The binder covers a largely helical surface of MobC, a plasmid mobilization relaxosome protein from Treponema sp., lying along two helical stretches and reaching the loop that joins them. It is a 72-residue minibinder built from three helices.

Target sequence: MNKSRPNKITFRLSDVELKAFKQRVEKSGYNNQQFLAKVIFQKPVIEKEAVKALMFELKKQGVNLNQIARSCNSGNTELEKQRILQTIQNLEVIYGRIQSY

Starting binder sequence: QIFLIFKLKFLVKLFKKIAKSLLKVIEKAEKKGKSDDEAKKALKEAWEKVPPTFPPLNELYDIIEKEVEDDQ

Predicted structure:
Amino acid sequence: MNKSRPNKITFRLSDVELKAFKQRVEKSGYNNQQFLAKVIFQKPVIEKEAVKALMFELKKQGVNLNQIARSCNSGNTELEKQRILQTIQNLEVIYGRIQSY
Amino acid sequence: QIFLIFKLKFLVKLFKKIAKSLLKVIEKAEKKGKSDDEAKKALKEAWEKVPPTFPPLNELYDIIEKEVEDDQ
């Protein structure tokens, strides 16, 4: 018995409202329950695939930082500075994409 | 459930702070005239000091991936 959400409410929609609701839920990539919970409790509603893409880009920057810190084969700090600066720029781009939501 | 966008913003800010700290380590070593090997040692030491109160970066990726899956 998994009843973390045991309470139920019921409401009615006009045909126009139902169509708009279905369109927004389909666009979100979530089911009705997930979508409503996110909207009602002020969670950002973004596309699931957009979140995954941002996650992937962020992981790439983390890999870059780890490689810079653990470099086994370079005494060239200018190259490492350039890699760090590029990582910072990439993170700023990622942050700007998140801010647009 | 958790606000994924706010967690992503936090992680981006954390990564930027770490990257800027590493950059400062290199710049400080250059100002002191240290060799590339000395600067790299300082960089490695700074990386090892990433606070243990934060999950390791690979665990952070796993936590976020799990939360994306759980939001279905």

All structures and changes in binding described here come from computational prediction, with no laboratory measurement. Each variant is built on the best design so far, the incumbent, and compared with it. Replaced residues always belong to the binder, and the residues they touch to the target.

The first variant changes phenylalanine 6 to alanine, at a site without steady target contact, and alanine 39 to valine, where the second helix rests on Thr77. The pair is predicted to be neutral and is not kept. Val39 only grazes Thr77, so its extra bulk seems to add little.

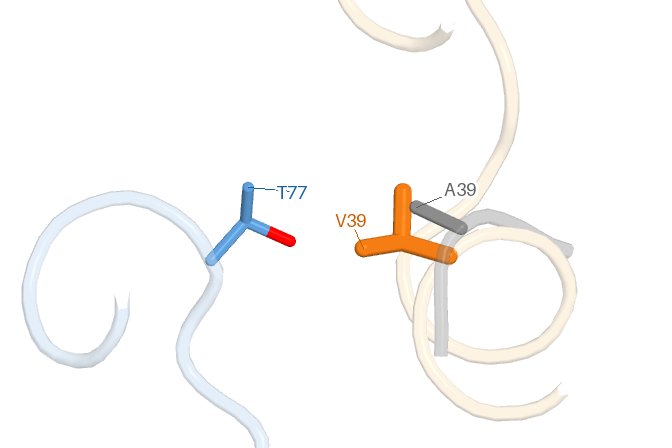
Alanine 39 to valine beside Thr77, with the old side chain in gray, the new in orange and the target in blue. In every panel, a dashed line is a polar contact in that particular model; a bond that most other predictions lack is treated as absent in the text.

Leucine 22 to methionine, leucine 23 to methionine, aspartate 37 to threonine and tyrosine 61 to threonine come together. Leu22 brushes Leu65 and Ile84; Leu23 lies against Lys81, Ile84 and Leu85; Asp37 has no partner; Tyr61 touches Lys59. The modelled interaction is essentially unchanged, and the incumbent stays. Met22 reaches Leu65, Ile68 and Ala69, Met23 keeps the same partners and Thr61 adds Leu58, so more contact need not bring a predicted gain.

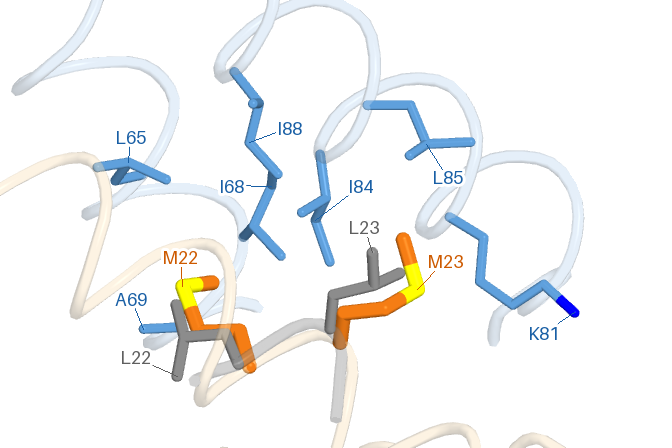
Leucines 22 and 23 to methionine, near Leu65, Ile68, Ala69, Lys81, Ile84 and Leu85.

On the first helix, leucine 8 to lysine alters a contact with Leu54 and Met55, and lysine 16 to glutamate one with Leu91. The result is predicted to be strongly deleterious. No reliable binding arrangement emerges, plausibly because a charge now faces hydrophobic side chains at position 8, although Glu16 may contribute.

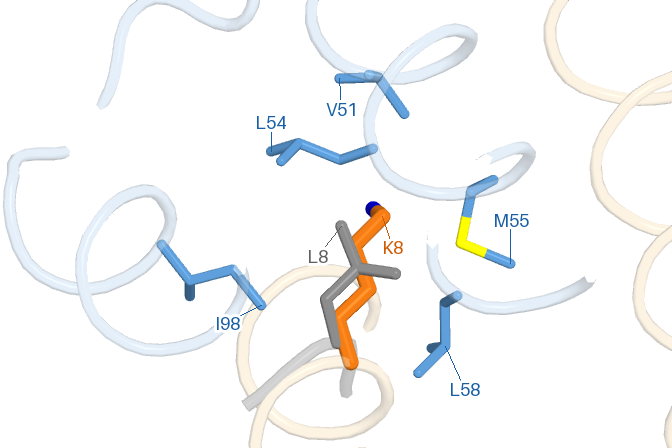
Leucine 8 to lysine, with Val51, Leu54, Met55, Leu58 and Ile98.

Another variant combines phenylalanine 6 to threonine, valine 12 to isoleucine, alanine 19 to phenylalanine and lysine 20 to isoleucine. Phe6 has no partner, Val12 meets Leu58, Leu91 and Tyr95, and Ala19 and Lys20 touch Ile88. The modelled interaction gets weaker. Ile12 adds Ile94 and Ile98, Phe19 spreads from Leu65 to Leu91, and Ile20 hardly reaches Ile88. The larger side chains may crowd an already close fit.

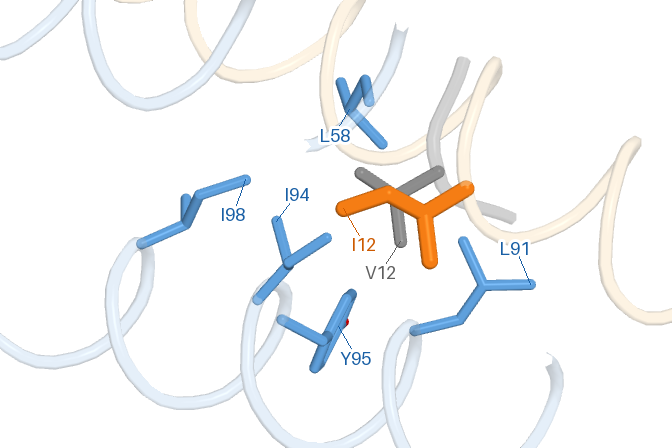
Valine 12 to isoleucine, among Leu58, Leu91, Ile94, Tyr95 and Ile98.

Lysine 9 to leucine replaces a residue that lies against Tyr95 and Ile98 and hydrogen-bonds to Gln99, while leucine 22 to tyrosine revisits the light contact with Leu65 and Ile84. The pair is predicted to be beneficial and becomes the incumbent. Leu9 gives up the hydrogen bond but keeps Tyr95 and Ile98, and Tyr22 settles against Leu65. Both plausibly suit these nonpolar partners, though their contributions cannot be separated.

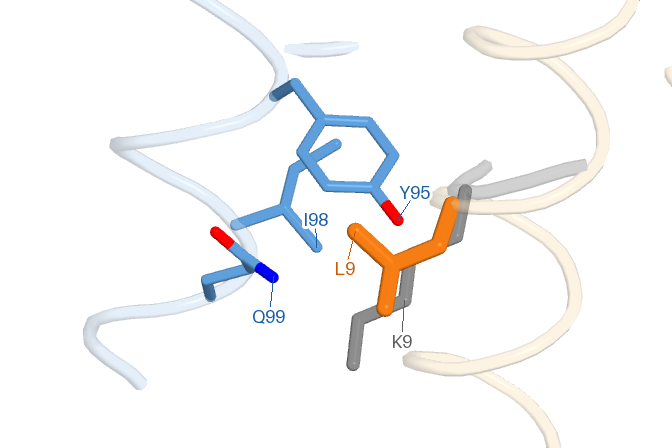
Lysine 9 to leucine, beside Tyr95, Ile98 and Gln99.

Alanine 19 to asparagine is paired with tyrosine 61 to valine. Ala19 now sits against Leu65 and Ile88, while Tyr61 covers Met55 and Lys59 and hydrogen-bonds to the Met55 backbone. The modelled interaction gets much weaker. Asn19 places an amide among Ile84, Thr87 and Ile88, and Val61 lacks the hydrogen bond. Since threonine at 61 appeared in a neutral variant, burial of the amide is the likelier cost.

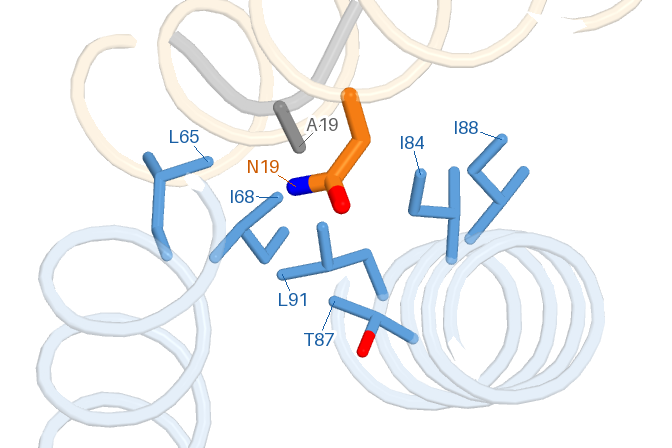
Alanine 19 to asparagine, with Leu65, Ile84, Thr87 and Ile88.

Leucine 23 to methionine returns, at the contact with Lys81 and Leu85, alongside isoleucine 64 to valine, where the third helix meets Met55. This combination is predicted to be deleterious. Met23 adds Ile84 and Val64 retains Met55, so the local contacts offer no clear explanation.

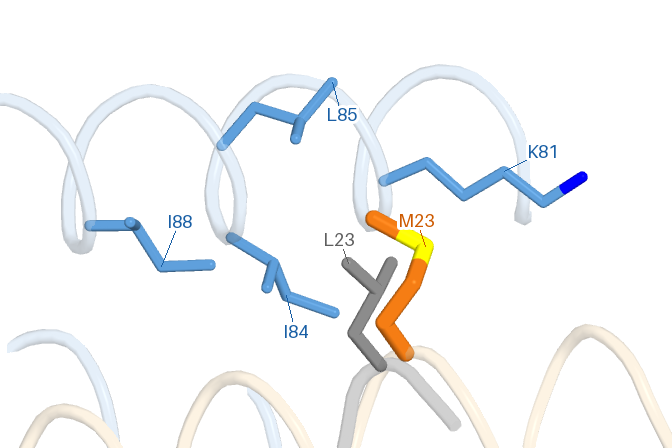
Leucine 23 to methionine, near Lys81, Ile84, Leu85 and Ile88.

Aspartate 36 to leucine alters a hydrogen-bonding partner of Thr77, and proline 52 to tyrosine a loop residue resting on Gly62, Leu65 and Asn66. A weaker modelled interaction follows. Leu36 touches Thr77 without the hydrogen bond, and Tyr52 has no steady partner, suggesting that the compact proline fits where an aromatic ring does not.

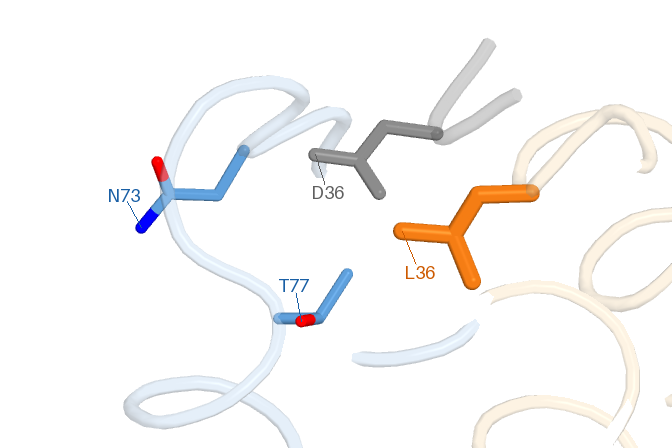
Aspartate 36 to leucine near Asn73 and Thr77, with the old binder superposed on the new pose.

Lysine 16 to methionine and lysine 40 to glutamine each remove a charge. Lys16 touches Leu91 and forms a salt bridge with Glu92; Lys40 forms one with Glu80 and hydrogen-bonds to the backbone of Ser71 and Asn73. The variant is predicted to be deleterious. Met16 lies against Ile88, Leu91 and Glu92, whereas Gln40 touches only Cys72. Losing the polar network at 40 is a plausible cause.

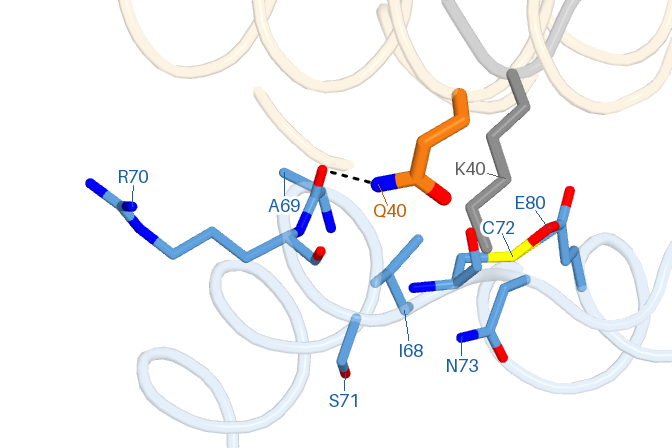
Lysine 40 to glutamine, with Ser71, Cys72, Asn73 and Glu80.

Lysine 13 to aspartate and the loop replacement valine 50 to tryptophan affect residues with no steady target contact in the incumbent. The modelled interaction gets stronger, and both are carried forward. Asp13 only skims Tyr95 and Trp50 has no partner, so any effect is probably indirect. Elsewhere, the binder's Leu9 gains Gln99 and its Lys40 gains Thr77.

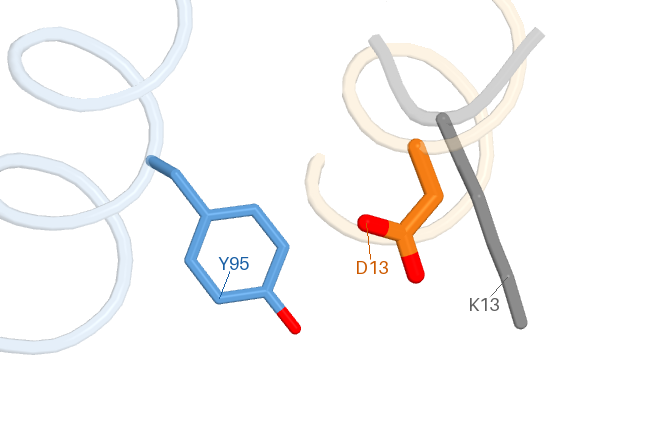
Lysine 13 to aspartate, beside Tyr95.

Phenylalanine 3 to tyrosine, aspartate 36 to phenylalanine, leucine 43 to methionine and proline 52 to tyrosine are made together. Phe3 grazes Gln42, Asp36 lies along Gly75, Asn76 and Thr77, Leu43 touches Ala69, and Pro52 meets Gly62, Leu65 and Asn66. The set is predicted to be deleterious. Phe36 reaches Cys72, Ser74, Thr77 and Glu80, and Met43 keeps Ala69, but neither tyrosine holds a contact. Loss of the proline's packing may again matter.

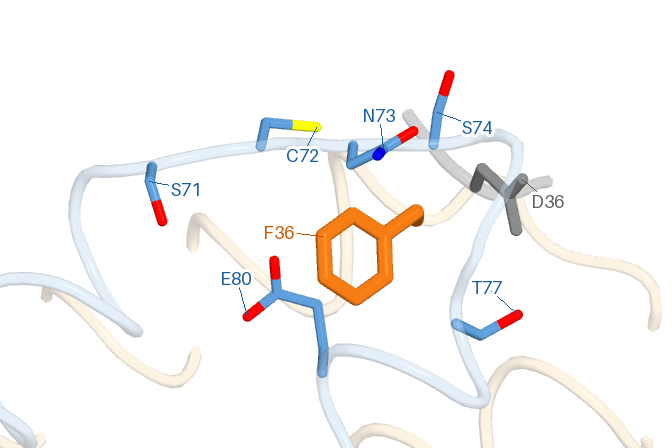
Aspartate 36 to phenylalanine near Cys72, Ser74, Thr77 and Glu80, with the old binder superposed on the new pose.

Leucine 23 to valine shortens the side chain against Lys81 and Leu85, and isoleucine 64 to threonine changes the one against Met55. Here the modelled interaction gets weaker. Val23 keeps its partners and adds Ile84, but Thr64 leaves Met55, which probably favors a nonpolar neighbor.

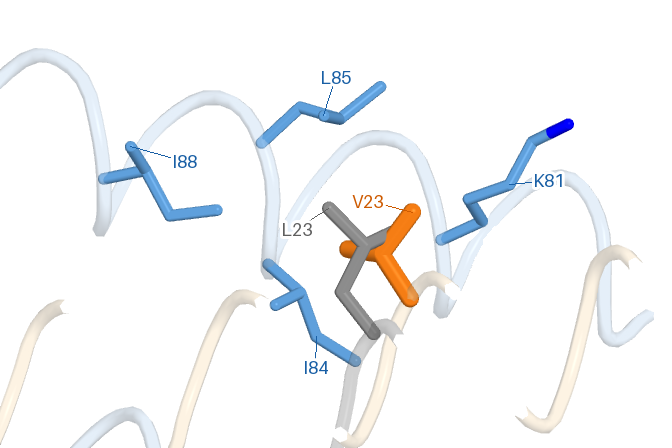
Leucine 23 to valine, with Lys81, Ile84, Leu85 and Ile88.

The next variant carries lysine 20 to arginine, aspartate 36 to glycine, lysine 44 to arginine and isoleucine 64 to lysine. The old residues touch, respectively, Ile88, the Gly75 to Thr77 loop, Ala69 (lightly) and Met55. Their joint effect is predicted to be deleterious. Arg20 gains a salt bridge with Glu92, but Gly36 and Arg44 make only glancing contacts and Lys64 loses Met55. The lost packing may outweigh the new ion pair.

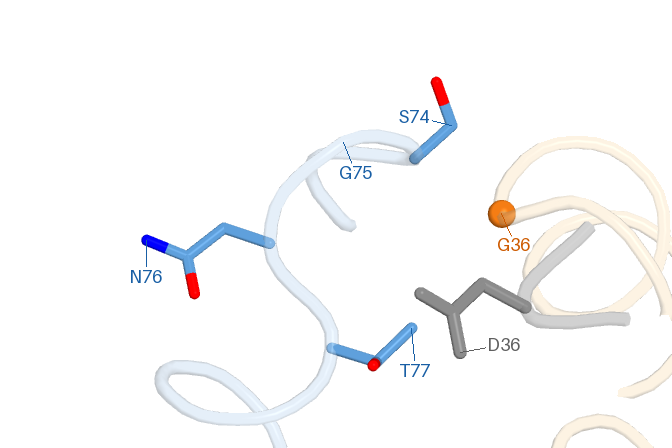
Aspartate 36 to glycine, beside Ser74, Gly75, Asn76 and Thr77.

Leucine 8 to asparagine is combined with glutamate 30 to arginine. Leu8 sits among Val51, Met55 and Ile98; Glu30 hydrogen-bonds to Thr77 and pairs with Lys81, though close to the like-charged Glu78. The modelled interaction gets far weaker. Arg30 trades its old partners for a salt bridge with Glu78, and Asn8 scarcely meets its neighbors, again suggesting that this patch needs a hydrophobic side chain.

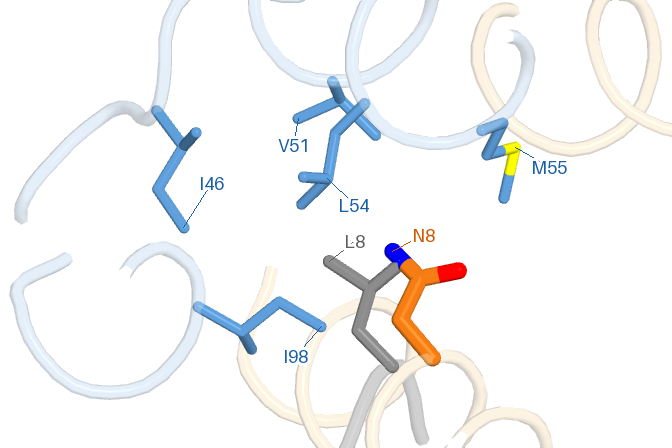
Leucine 8 to asparagine, among Ile46, Val51, Leu54, Met55 and Ile98.

Leucine 43 to glutamate changes the contact with Ala69, and valine 68 to isoleucine that with Lys48, Val51 and Lys52. These replacements are predicted to be deleterious. The binder shifts, with Glu43 hydrogen-bonding to Thr77 and Ile68 exchanging Lys48 for Met55. The movement may be what costs the first helix its contacts with Glu92 and Gln99.

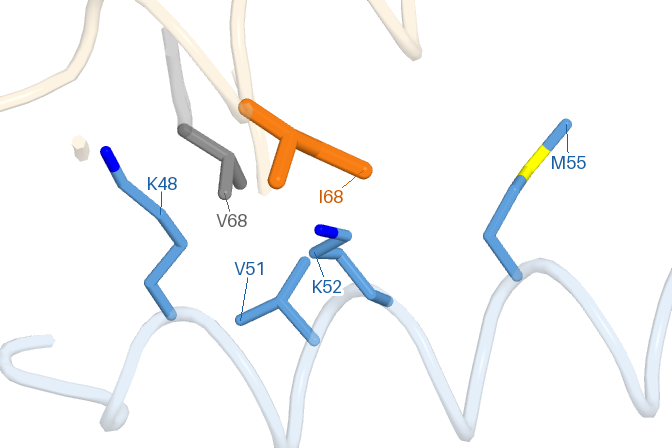
Valine 68 to isoleucine, with Lys48, Val51, Lys52 and Met55.

Leucine 8 to glutamate, leucine 9 to phenylalanine, aspartate 13 to serine and tyrosine 22 to tryptophan all fall on the first helix. Leu8 contacts Val51, Met55 and Ile98; Leu9 contacts Tyr95, Ile98 and Gln99; Asp13 skims Tyr95; Tyr22 meets Leu65. The predicted effect is strongly deleterious. Phe9, Ser13 and Trp22 retain those partners, while Glu8 hydrogen-bonds to Tyr101 and abandons Val51 and Met55, making position 8 the likeliest source.

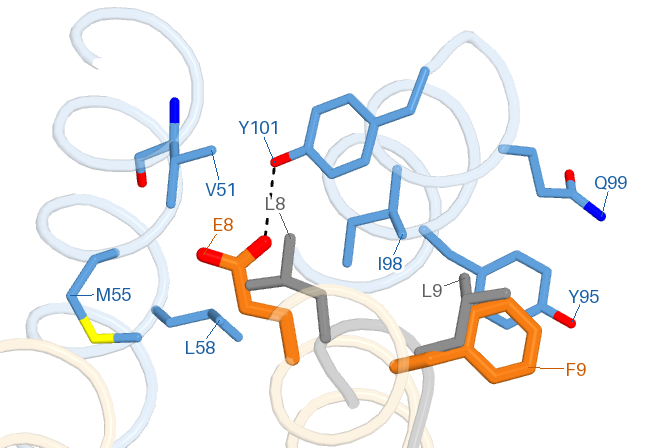
Leucine 8 to glutamate and leucine 9 to phenylalanine, with Val51, Met55, Tyr95, Ile98, Gln99 and Tyr101.

Glutamate 30 to isoleucine, aspartate 36 to glutamate, leucine 43 to isoleucine and threonine 53 to aspartate form another set. Glu30 bonds to Thr77 and Lys81, Asp36 lines the target loop, Leu43 touches Ala69, and Thr53 has no partner. The modelled interaction weakens. Glu36 hydrogen-bonds to the Thr77 backbone and Ile43 adds Ile68, but Ile30 merely rests on Thr77, and its missing polar bonds may be the cost.

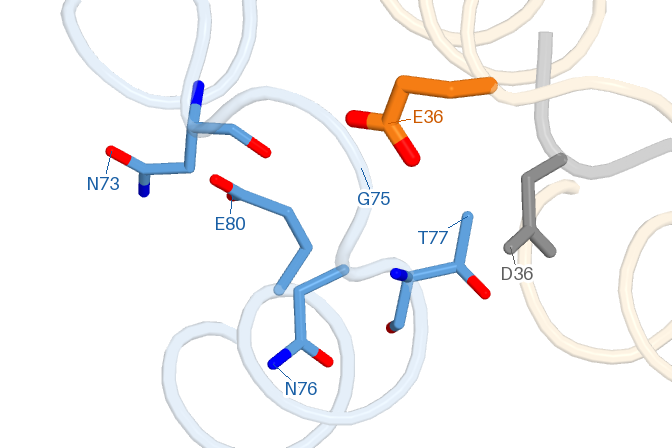
Aspartate 36 to glutamate, near Gly75, Asn76 and Thr77.

Phenylalanine 15 to tyrosine, lysine 16 to leucine, aspartate 36 to alanine and isoleucine 64 to valine are also tested together. Phe15 meets Leu58, Gly62 and Leu91; Lys16 touches Leu91 and pairs with Glu92; Asp36 lines the target loop; Ile64 touches Met55. The combination is predicted to be beneficial and takes over as incumbent. Tyr15 and Val64 keep their partners, Ala36 touches Asn76, and Leu16 exchanges the salt bridge for packing on Ile88 and Leu91. That hydrophobic fit may help, but Met16 and Val64 each appeared in variants predicted to be weaker, and no replacement can be credited alone.

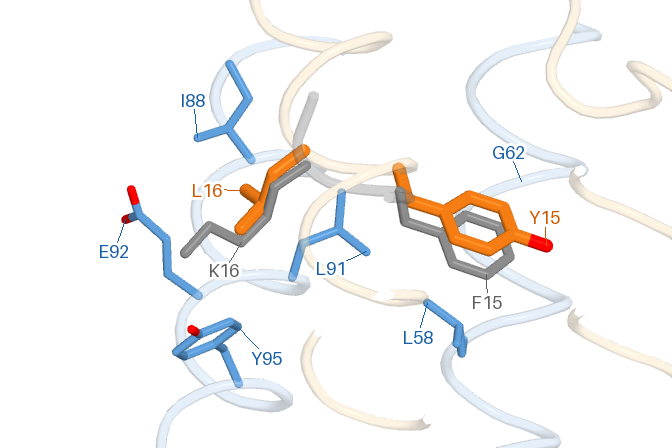
Phenylalanine 15 to tyrosine and lysine 16 to leucine, with Leu58, Gly62, Ile88, Leu91 and Glu92.

This design is the best overall, with a confidently modelled interface and a predicted interaction far stronger than at the start. It carries Leu9, Asp13, Tyr15, Leu16, Tyr22, Ala36, Trp50 and Val64.

Final binder sequence: QIFLIFKLLFLVDLYLKIAKSYLKVIEKAEKKGKSADEAKKALKEAWEKWPPTFPPLNELYDIVEKEVEDDQ

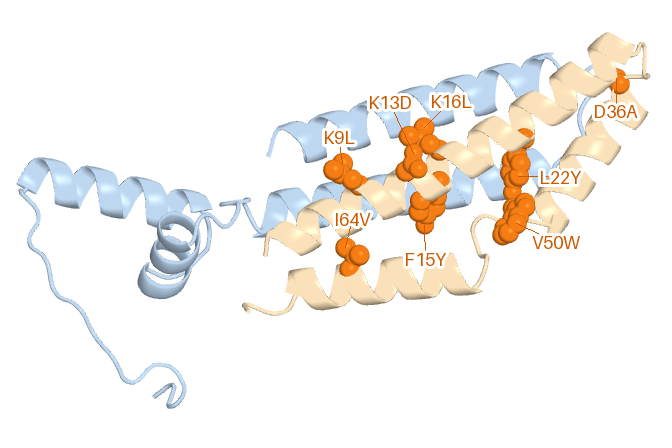
The final complex, with the target pale blue, the binder pale orange and the side chains that differ from the start as orange spheres.

Against MobC, the predictions favor a first helix with a hydrophobic face: leucine at binder position 8 against Val51, Met55 and Ile98; leucines at 9 and 16 and valine at 12 along the target helix from Ile88 to Ile98; aromatic rings at 15 and 22 against Leu58 and Leu65; and a small alanine at 19. They also favor proline at 52 and a nonpolar residue at 64 against Met55. Around the target loop, the favored binder residues are Glu30 for Thr77 and Lys81, Lys40 for the backbone and Glu80, and Ala36. Although no replacement is tested alone, the pattern argues most clearly against polar or charged residues at 8, and also against enlarging 19, replacing Pro52 with tyrosine, making 64 polar or giving up the charges at 30 and 40.